# Designing a helical minibinder for glyoxal reductase

This site on glyoxal reductase from Bacillota mixes charged side chains and exposed loop backbone with a little nonpolar surface. A binder that covers it displaces water from polar groups, so it has to balance the benefit of burial against the need to give those groups new partners.

Target sequence: MKLNLESTVQLNNGVDMPRLGLGVWRSDNATASQSVRWALKHGYKAIDTAKQYGNEAGVGDGLTKGLAENGLKRDDVFLTTKIFNGDQGYDSTIAAFEGQLKRLQTTYVDLVLIHWPVTDKYNETWRALEDLYRAGKIRAIGVSNFDIQRLRDLMKHASIKPVINQMEFNPLEQETDIKDYCNRHNIQLEAWSPLGHGDALKNPQIKKIADKYGKTTAQVIIRWELQRGINTIPKSTHEEFIKENANVYDFSLTDDDMNLMNSLNLDKRSIWYGDFQWSGNPDGGVDTVDQWEK

Starting minibinder, 86 residues: METFEEKLDRLRRMLQQVREEGDEDLLAEARALQEELAAEHERAERAAADRDRSESEEERALDTRLDLISMAHELANAAIRIRRAR

Predicted complex (target, then binder):
Amino acid sequence: MKLNLESTVQLNNGVDMPRLGLGVWRSDNATASQSVRWALKHGYKAIDTAKQYGNEAGVGDGLTKGLAENGLKRDDVFLTTKIFNGDQGYDSTIAAFEGQLKRLQTTYVDLVLIHWPVTDKYNETWRALEDLYRAGKIRAIGVSNFDIQRLRDLMKHASIKPVINQMEFNPLEQETDIKDYCNRHNIQLEAWSPLGHGDALKNPQIKKIADKYGKTTAQVIIRWELQRGINTIPKSTHEEFIKENANVYDFSLTDDDMNLMNSLNLDKRSIWYGDFQWSGNPDGGVDTVDQWEK
Amino acid sequence: METFEEKLDRLRRMLQQVREEGDEDLLAEARALQEELAAEHERAERAAADRDRSESEEERALDTRLDLISMAHELANAAIRIRRAR
């Protein structure tokens, strides 16, 4: 099928989600606001943030301005946020989400994820998300960083299946077993750190493919993710790179190119908390106060 | 007489066709079939309560319940899209 910037995937609850979006982690509020405005200017229809990033207010500001600047309505943009570790639990999730709506300047969010599967907390967190979903405050609910064991446990206690599992996914970490599991259960995979923190961008085999098409290594990686059926949220704080990351629809990787890219997998995650046998707190909950909330 | 699994396969094909065509009559039929299958599955699960079942049998039953719920949500969203397209 021909891909373009308007391409969507239908999530397992029937909601359509854009295949490409803007990630904003490690941006302050002013930078996140500007990046969102540039992304909307250049045709992006999906924005991914989180409570943990401390920049939801900047995203909300950028979204409000960017919608007006581009003649867009709120329902033209797919907005994702996440419940962070210190907010997990039934009541604390409800309270945290109300603050997130306020910072994002919206009465609803398109997708909310459990950011990390905090031991003894994520099932009650899911119950809260199910209730917010039923109340119409969230159009789709999903998870992030859930291994197969955690997905099975979640679904054992759930009334609503997650639509997405967002995982580290890039040429050097391809999450083979989790991807297969999610596909079998009609759970969409979405890549965080899709460009691999620099190592994949410098890979000489990827550079060779990029030279063949007159593209950058970033563009090849993003196109590869789209052809793998993975949603992707590359981050940039520069307008020229936001444009570049979206310019991935005028070429296609051949089967040989895809086989080469698939062969680069090292099964090495850059961030993971312990052995994921779920015997302890994966990170101790970072309490990030958004600077614009003061 | 169509088995549970044959009805479930037929529902899956109907959902794909509703996605592609937006047919209101097909949507209504799919919603009715989804409700029938959900009720049939729930009755079977109550009848199987406290019986010896393998872990794989329990997992398949759980998957079926969650899939039927997902399909109900898909059908509700399809109804919204069809109304908006008028």

All structures and binding effects described here are computed, and none is measured. The binder meets the target mainly through helix 3, with a contribution from helix 1. Each variant is built on and compared with the template, meaning the best design so far.

## The binding face of helix 3

Incorporating phenylalanine in place of both Arg19 and Leu62 is predicted to reduce affinity sharply. In the template, binder Arg19 on helix 1 hydrogen-bonds to target Gln10, while Leu62 on helix 3 rests against target Met155 and Lys156. The variant has no reliable bound model. Phenylalanine cannot supply that hydrogen bond and may be too bulky at position 62, but the two effects cannot be separated.

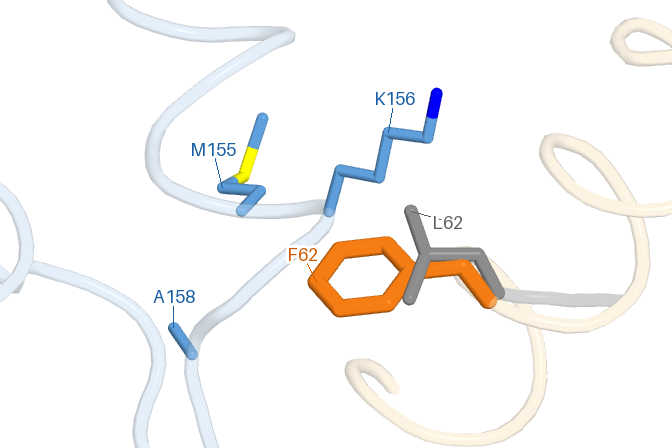
Phenylalanine (orange) in place of Leu62 (gray), overlaid on the template's pose, with target Met155, Lys156 and Ala158 in blue. These views use one predicted model apiece and draw its polar contacts as dashes; the text follows the consensus of the predictions, so the two can differ.

For this binder, methionine in place of Leu62 with valine in place of His73 is expected to hinder binding severely. Binder His73 lies against target Asn13, Tyr133 and Ile160 and hydrogen-bonds to the tyrosine. Valine has neither the reach nor the polar atoms to do the same, which may explain why the variant finds no convincing placement. The more flexible methionine could also contribute.

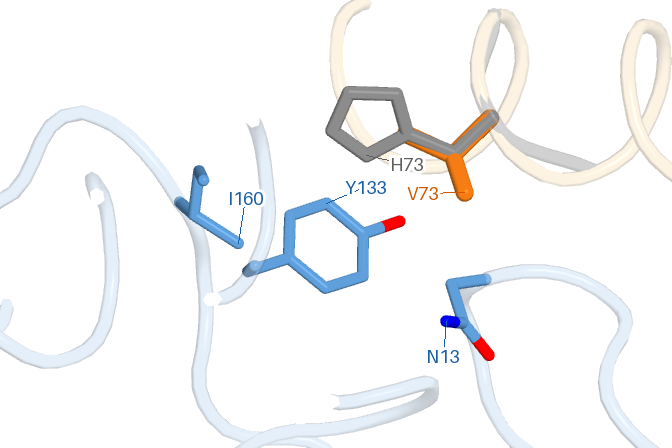
Valine in place of His73, overlaid on the template's pose beside target Asn13, Tyr133 and Ile160.

As a result of glutamine in place of Glu59 and glycine in place of Asp67, much of the predicted affinity is lost. These binder acids form salt bridges with target Arg152 and Lys161, respectively. The mutations remove both charges, and glycine also tends to loosen a helix. Either change could account for the uncertain docking.

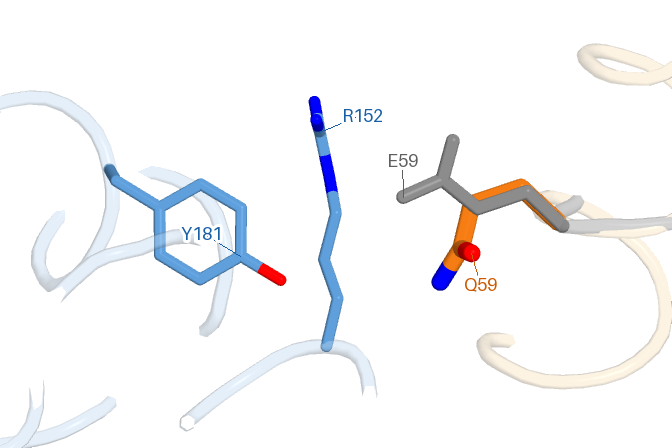
Glutamine in place of Glu59, overlaid on the template's pose near target Arg152 and Tyr181.

Incorporating aspartate in place of Glu59 and proline in place of His73 is predicted to reduce affinity. Aspartate keeps the charge but has less reach toward target Arg152. Proline gives up the hydrogen bond to target Tyr133 and may kink helix 3. Without a dependable bound structure, both explanations remain inferences.

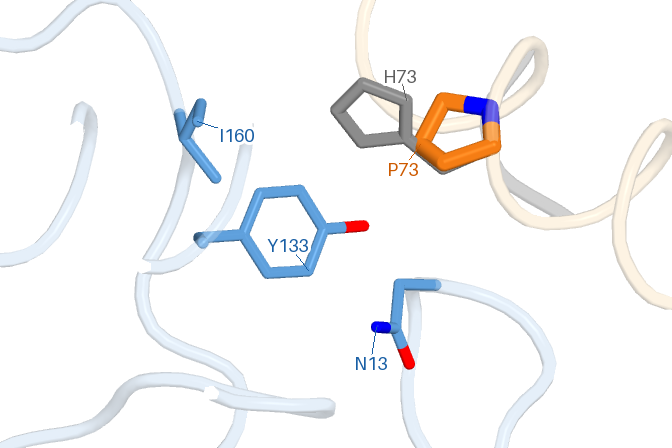
Proline in place of His73, overlaid on the template's pose beside target Asn13, Tyr133 and Ile160.

For this binder, valine in place of Leu66 with aspartate in place of Asn77 greatly hinders modelled binding. Binder Leu66 nestles among target Met155, Ser159 and Lys161, and Asn77 hydrogen-bonds to the backbone of target Asn13. The variant cannot be placed with confidence. Valine may leave a gap, and aspartate lacks the hydrogen-bond donor of asparagine. The starting design remains the template.

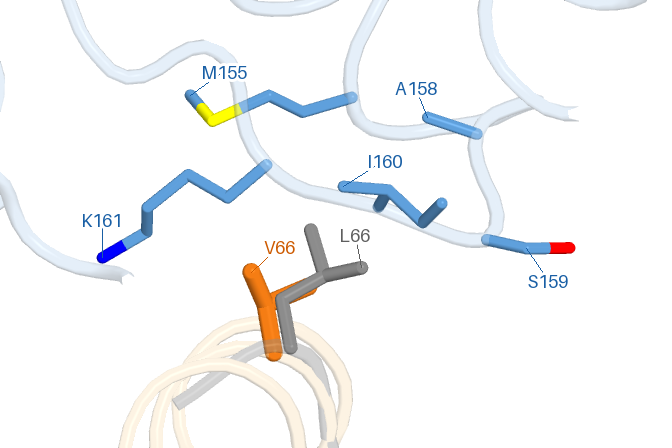
Valine in place of Leu66, overlaid on the template's pose near target Met155, Ser159 and Lys161.

As a result of isoleucine in place of Leu62 and tyrosine in place of Ala78, predicted affinity is gained. Binder Ile62 touches target Lys156 but, in this model, no longer Met155. Tyr78 hydrogen-bonds to target Gln10, where alanine makes no consistent contact. Salt bridges also appear from binder Arg19 and Arg81 to target Asp16, and from binder Asp63 to target Lys161. The wider polar network plausibly explains the gain, though neither mutation is tested alone. Both enter the template.

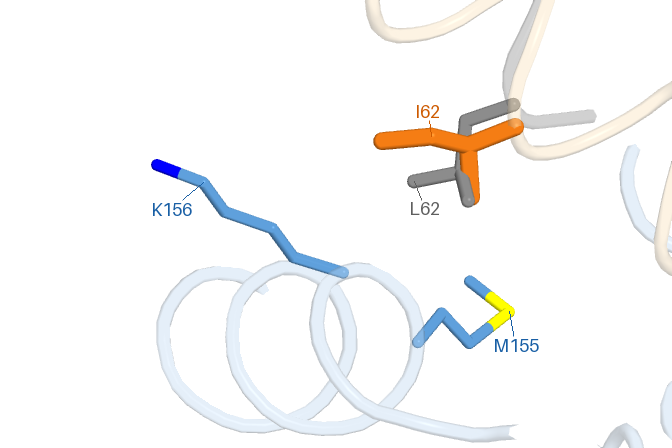
Isoleucine in place of Leu62, with target Met155 and Lys156.

## Along the target's loops

Incorporating isoleucine in place of Arg65 is expected to reduce affinity greatly. In the template, this binder arginine hydrogen-bonds to the backbone of Ala158 in a target loop. Arginine's long side chain suits an exposed backbone carbonyl, whereas isoleucine's offers no donor, a likely reason that no clear binding mode emerges.

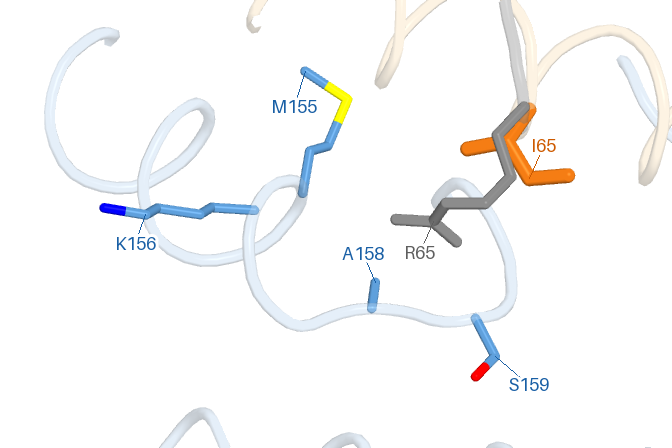
Isoleucine in place of Arg65, overlaid on the template's pose near target Ala158 and Ser159.

For this binder, glutamate in place of Arg19 with phenylalanine in place of Asn77 is predicted to hinder binding severely. Binder Arg19 leans on target Gln10 and pairs with target Asp16, which glutamate would probably repel. Phenylalanine cannot reproduce the hydrogen bond from Asn77 to the backbone of target Asn13. No trustworthy complex forms in the model, and either mutation could be responsible.

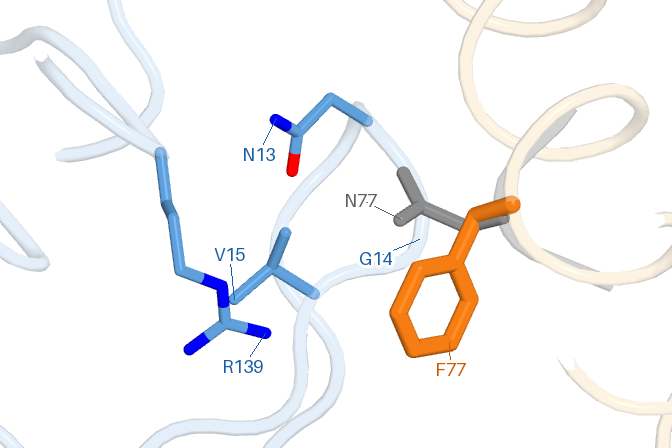
Phenylalanine in place of Asn77, overlaid on the template's pose near target Asn13, Gly14, Val15 and Arg139.

As a result of methionine in place of Glu74, computed affinity rises. The binder keeps its main-chain hydrogen bond with target Asn13 and its packing against Asn13 and Gly14, and now reaches target Asn12 too. Binder Arg19 also regains its hydrogen bond to target Gln10. A flexible, uncharged side chain probably covers this loop without the cost of stripping water from a carboxylate. Met74 is carried forward.

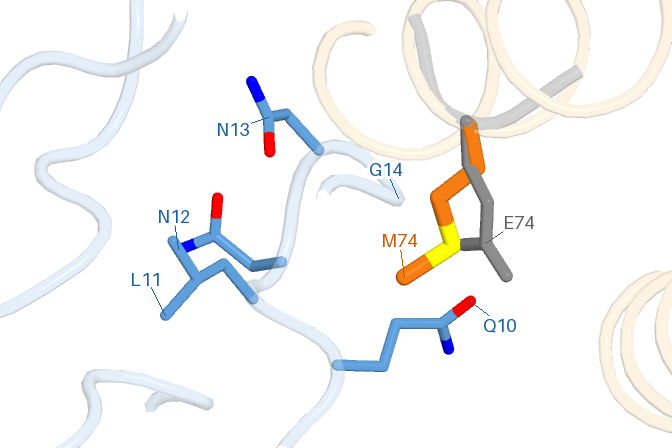
Methionine in place of Glu74, beside the target segment from Gln10 to Gly14.

Incorporating leucine in place of Arg65 is predicted to cut affinity steeply. The side chain can no longer bond to the backbone of target Ala158, and the binder's placement becomes uncertain. Leucine suits a helix better than isoleucine does, so their shared result points to the loss of arginine's polar tip more than to helix stability.

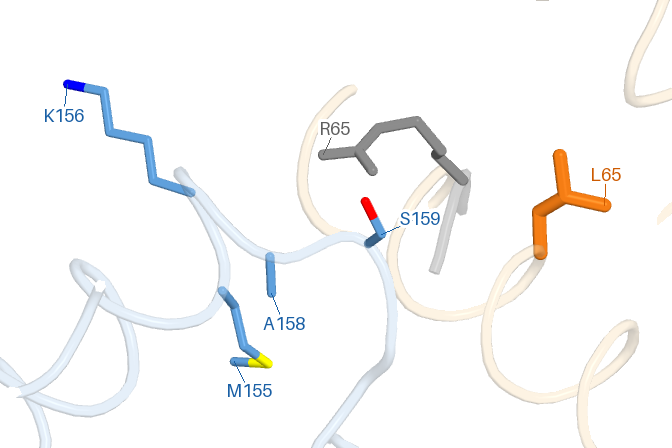
Leucine in place of Arg65, overlaid on the template's pose near target Ala158 and Ser159.

## The charged ends of the site

For this binder, glutamate in place of Arg81 is expected to hinder binding. Arg81 hydrogen-bonds to the backbone of target Gly14 and forms a salt bridge with target Asp16. Glutamate makes no lasting contact, and binder Arg19 loses its hydrogen bond to target Gln10. An acid seems poorly matched to a patch that already offers a carboxylate and backbone oxygen.

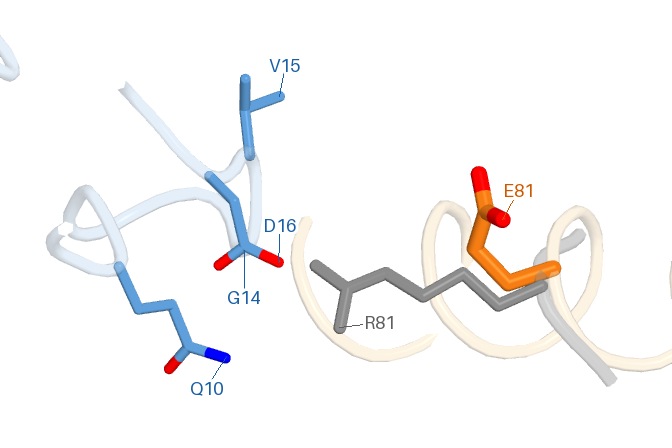
Glutamate in place of Arg81, with target Gln10, Gly14, Val15 and Asp16.

As a result of tryptophan in place of Glu59, predicted affinity falls a long way. The salt bridge to target Arg152 disappears, and the binder docks differently, with Trp59 against target His238 and Phe241. The shift suggests that the charge pair helps position the helix, a role that the new aromatic contacts do not replace.

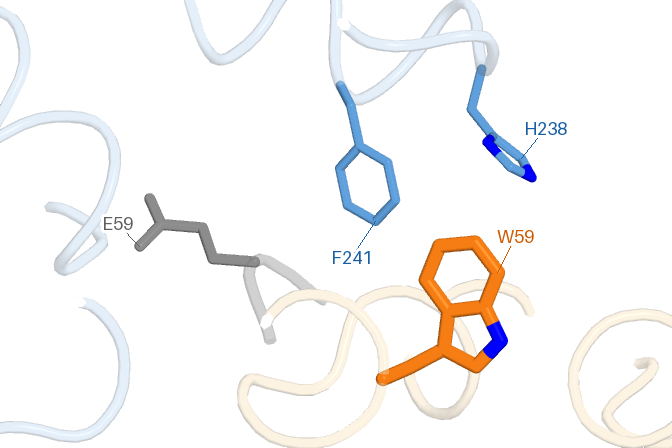
Tryptophan in place of Glu59 beside target His238 and Phe241, with the template binder overlaid on the new pose.

## Across the middle of the interface

Incorporating leucine in place of Asp63 is predicted to leave affinity about the same. The binder trades a hydrogen bond to target His185 for nonpolar contact with target Met155. Elsewhere, binder Asn77 settles against target Gly14, while binder Leu66 loses touch with target Lys161. The gains and losses appear to cancel, and the template keeps Asp63.

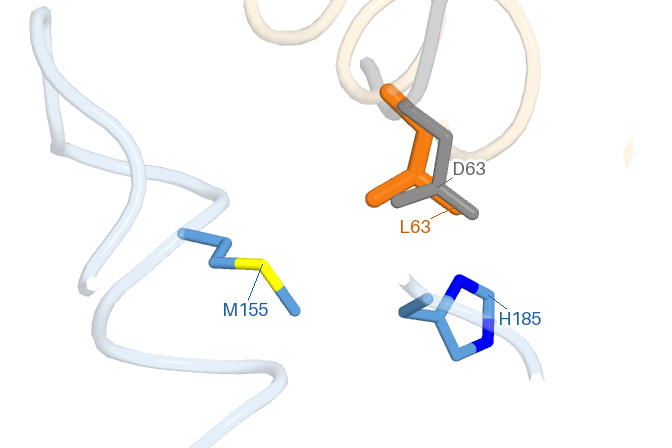
Leucine in place of Asp63, with target Met155 and His185.

For this binder, valine in place of Ile69 with asparagine in place of Met74 hinders modelled binding. Either residue at position 69 only grazes target Ser159. Binder Asn74 keeps the main-chain bond with target Asn13 and adds hydrogen bonds to the backbone of target Asn12 and Gly14, but loses methionine's packing against Asn12. The new bonds may do little more than replace bonds to water, although this variant does not separate the mutations.

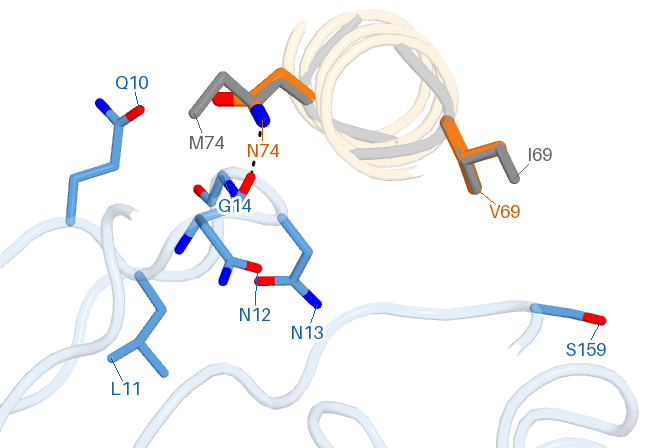
Asparagine in place of Met74 and valine in place of Ile69, with target Gln10 to Gly14 and Ser159.

As a result of tyrosine in place of Arg65 and isoleucine in place of Met74, a large share of the expected affinity is lost. Binder Ile74 preserves methionine's contacts, but Tyr65 merely brushes target Ala158 and Ser159, without the backbone hydrogen bond. Bonds from binder Arg19 to target Gln10 and from binder Asp63 to target His185 also vanish. The other position 65 variants make the missing arginine the likelier cause, though isoleucine may contribute.

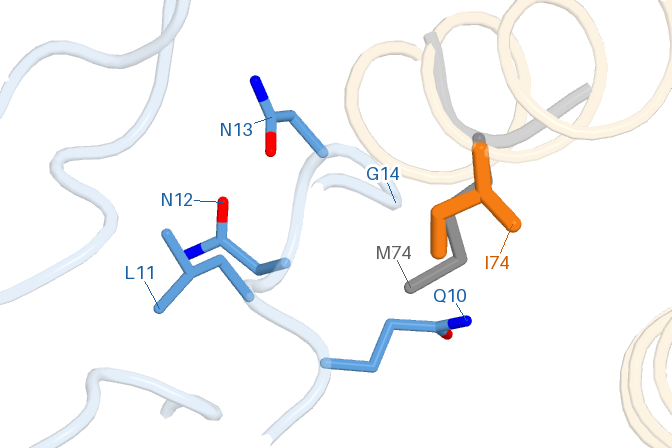
Isoleucine in place of Met74, beside the target segment from Gln10 to Gly14.

Incorporating glycine in place of Asp50 and valine in place of Ile69 is predicted to boost affinity. Position 50 sits in a binder loop and has no persistent contact with the target before or after, while Val69 skims target Ser159 just as isoleucine does. The contacts do not explain the gain, and neither mutation can take sole credit. Both join the template.

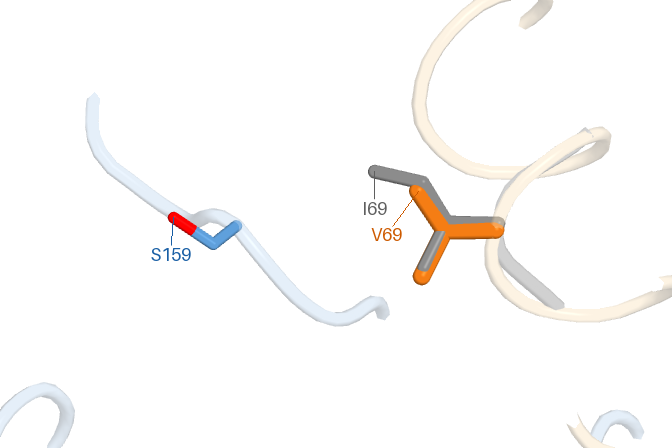
Valine in place of Ile69, next to target Ser159.

For this binder, arginine in place of Glu59 with lysine in place of Leu66 is expected to hinder binding greatly. Binder Arg59 puts a positive charge beside target Arg152, where the template has a salt bridge. Lys66 hydrogen-bonds to the backbone of target Met155 and Ala158, but loses leucine's contact with target Ile160 and lies against the positive target Lys161. Binder Asp63 releases target Lys161 and His185, and binder Arg65 releases target Ala158. Charge repulsion at either mutated position could underlie the loss, and the template is unchanged.

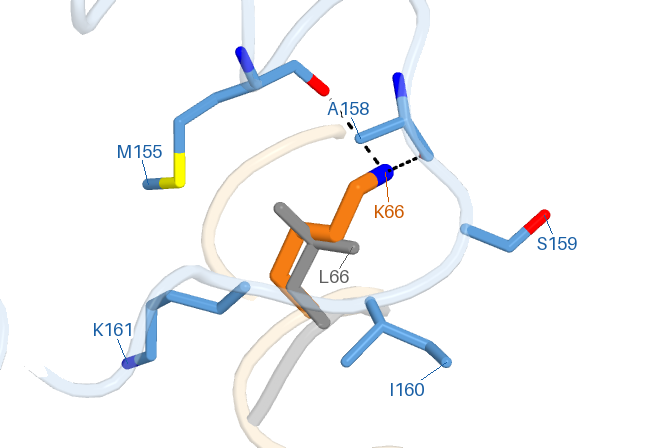
Lysine in place of Leu66, with target Met155 and the loop from Ala158 to Lys161.

## The interface as a whole

The best design carries glycine in place of Asp50, isoleucine in place of Leu62, valine in place of Ile69, methionine in place of Glu74 and tyrosine in place of Ala78. It is predicted to bind far better than the starting design, with a confidently modelled interface.

Final sequence: METFEEKLDRLRRMLQQVREEGDEDLLAEARALQEELAAEHERAERAAAGRDRSESEEERAIDTRLDLVSMAHMLANYAIRIRRAR

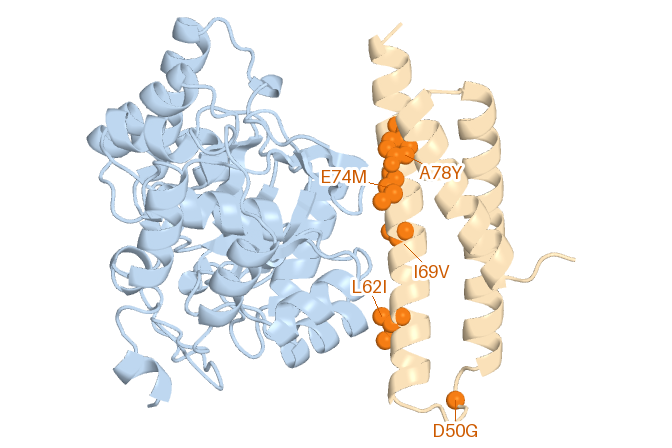
The final complex, with the target in pale blue, the binder in pale orange and side chains that differ from the start as orange spheres.

The predictions favor a helix whose charges complement each end of the site. Acids at binder positions 59 and 67 meet target Arg152 and Lys161, while arginines at 19 and 81 meet target Asp16. They also favor polar partners for the target's backbone, most clearly binder Arg65 for target Ala158, along with Asn77 for target Asn13. Binder His73 and Tyr78 supply hydrogen bonds to target Tyr133 and Gln10. The evidence for positions 59, 65 and 81 includes single mutations, whereas the others rest on paired changes.

For packing, the models favor isoleucine at binder position 62 and leucine at 66 around target Met155, again from paired changes, and methionine at 74 over the target loop from Asn12 to Gly14. Binder position 63 accepts aspartate or leucine, and Gly50 with Val69 is favored for reasons the contacts leave open. The predictions argue against reversing the paired charges, putting a nonpolar or aromatic residue at 65 or tryptophan at 59, and assuming that extra hydrogen bonds will repay lost packing at 66 or 74.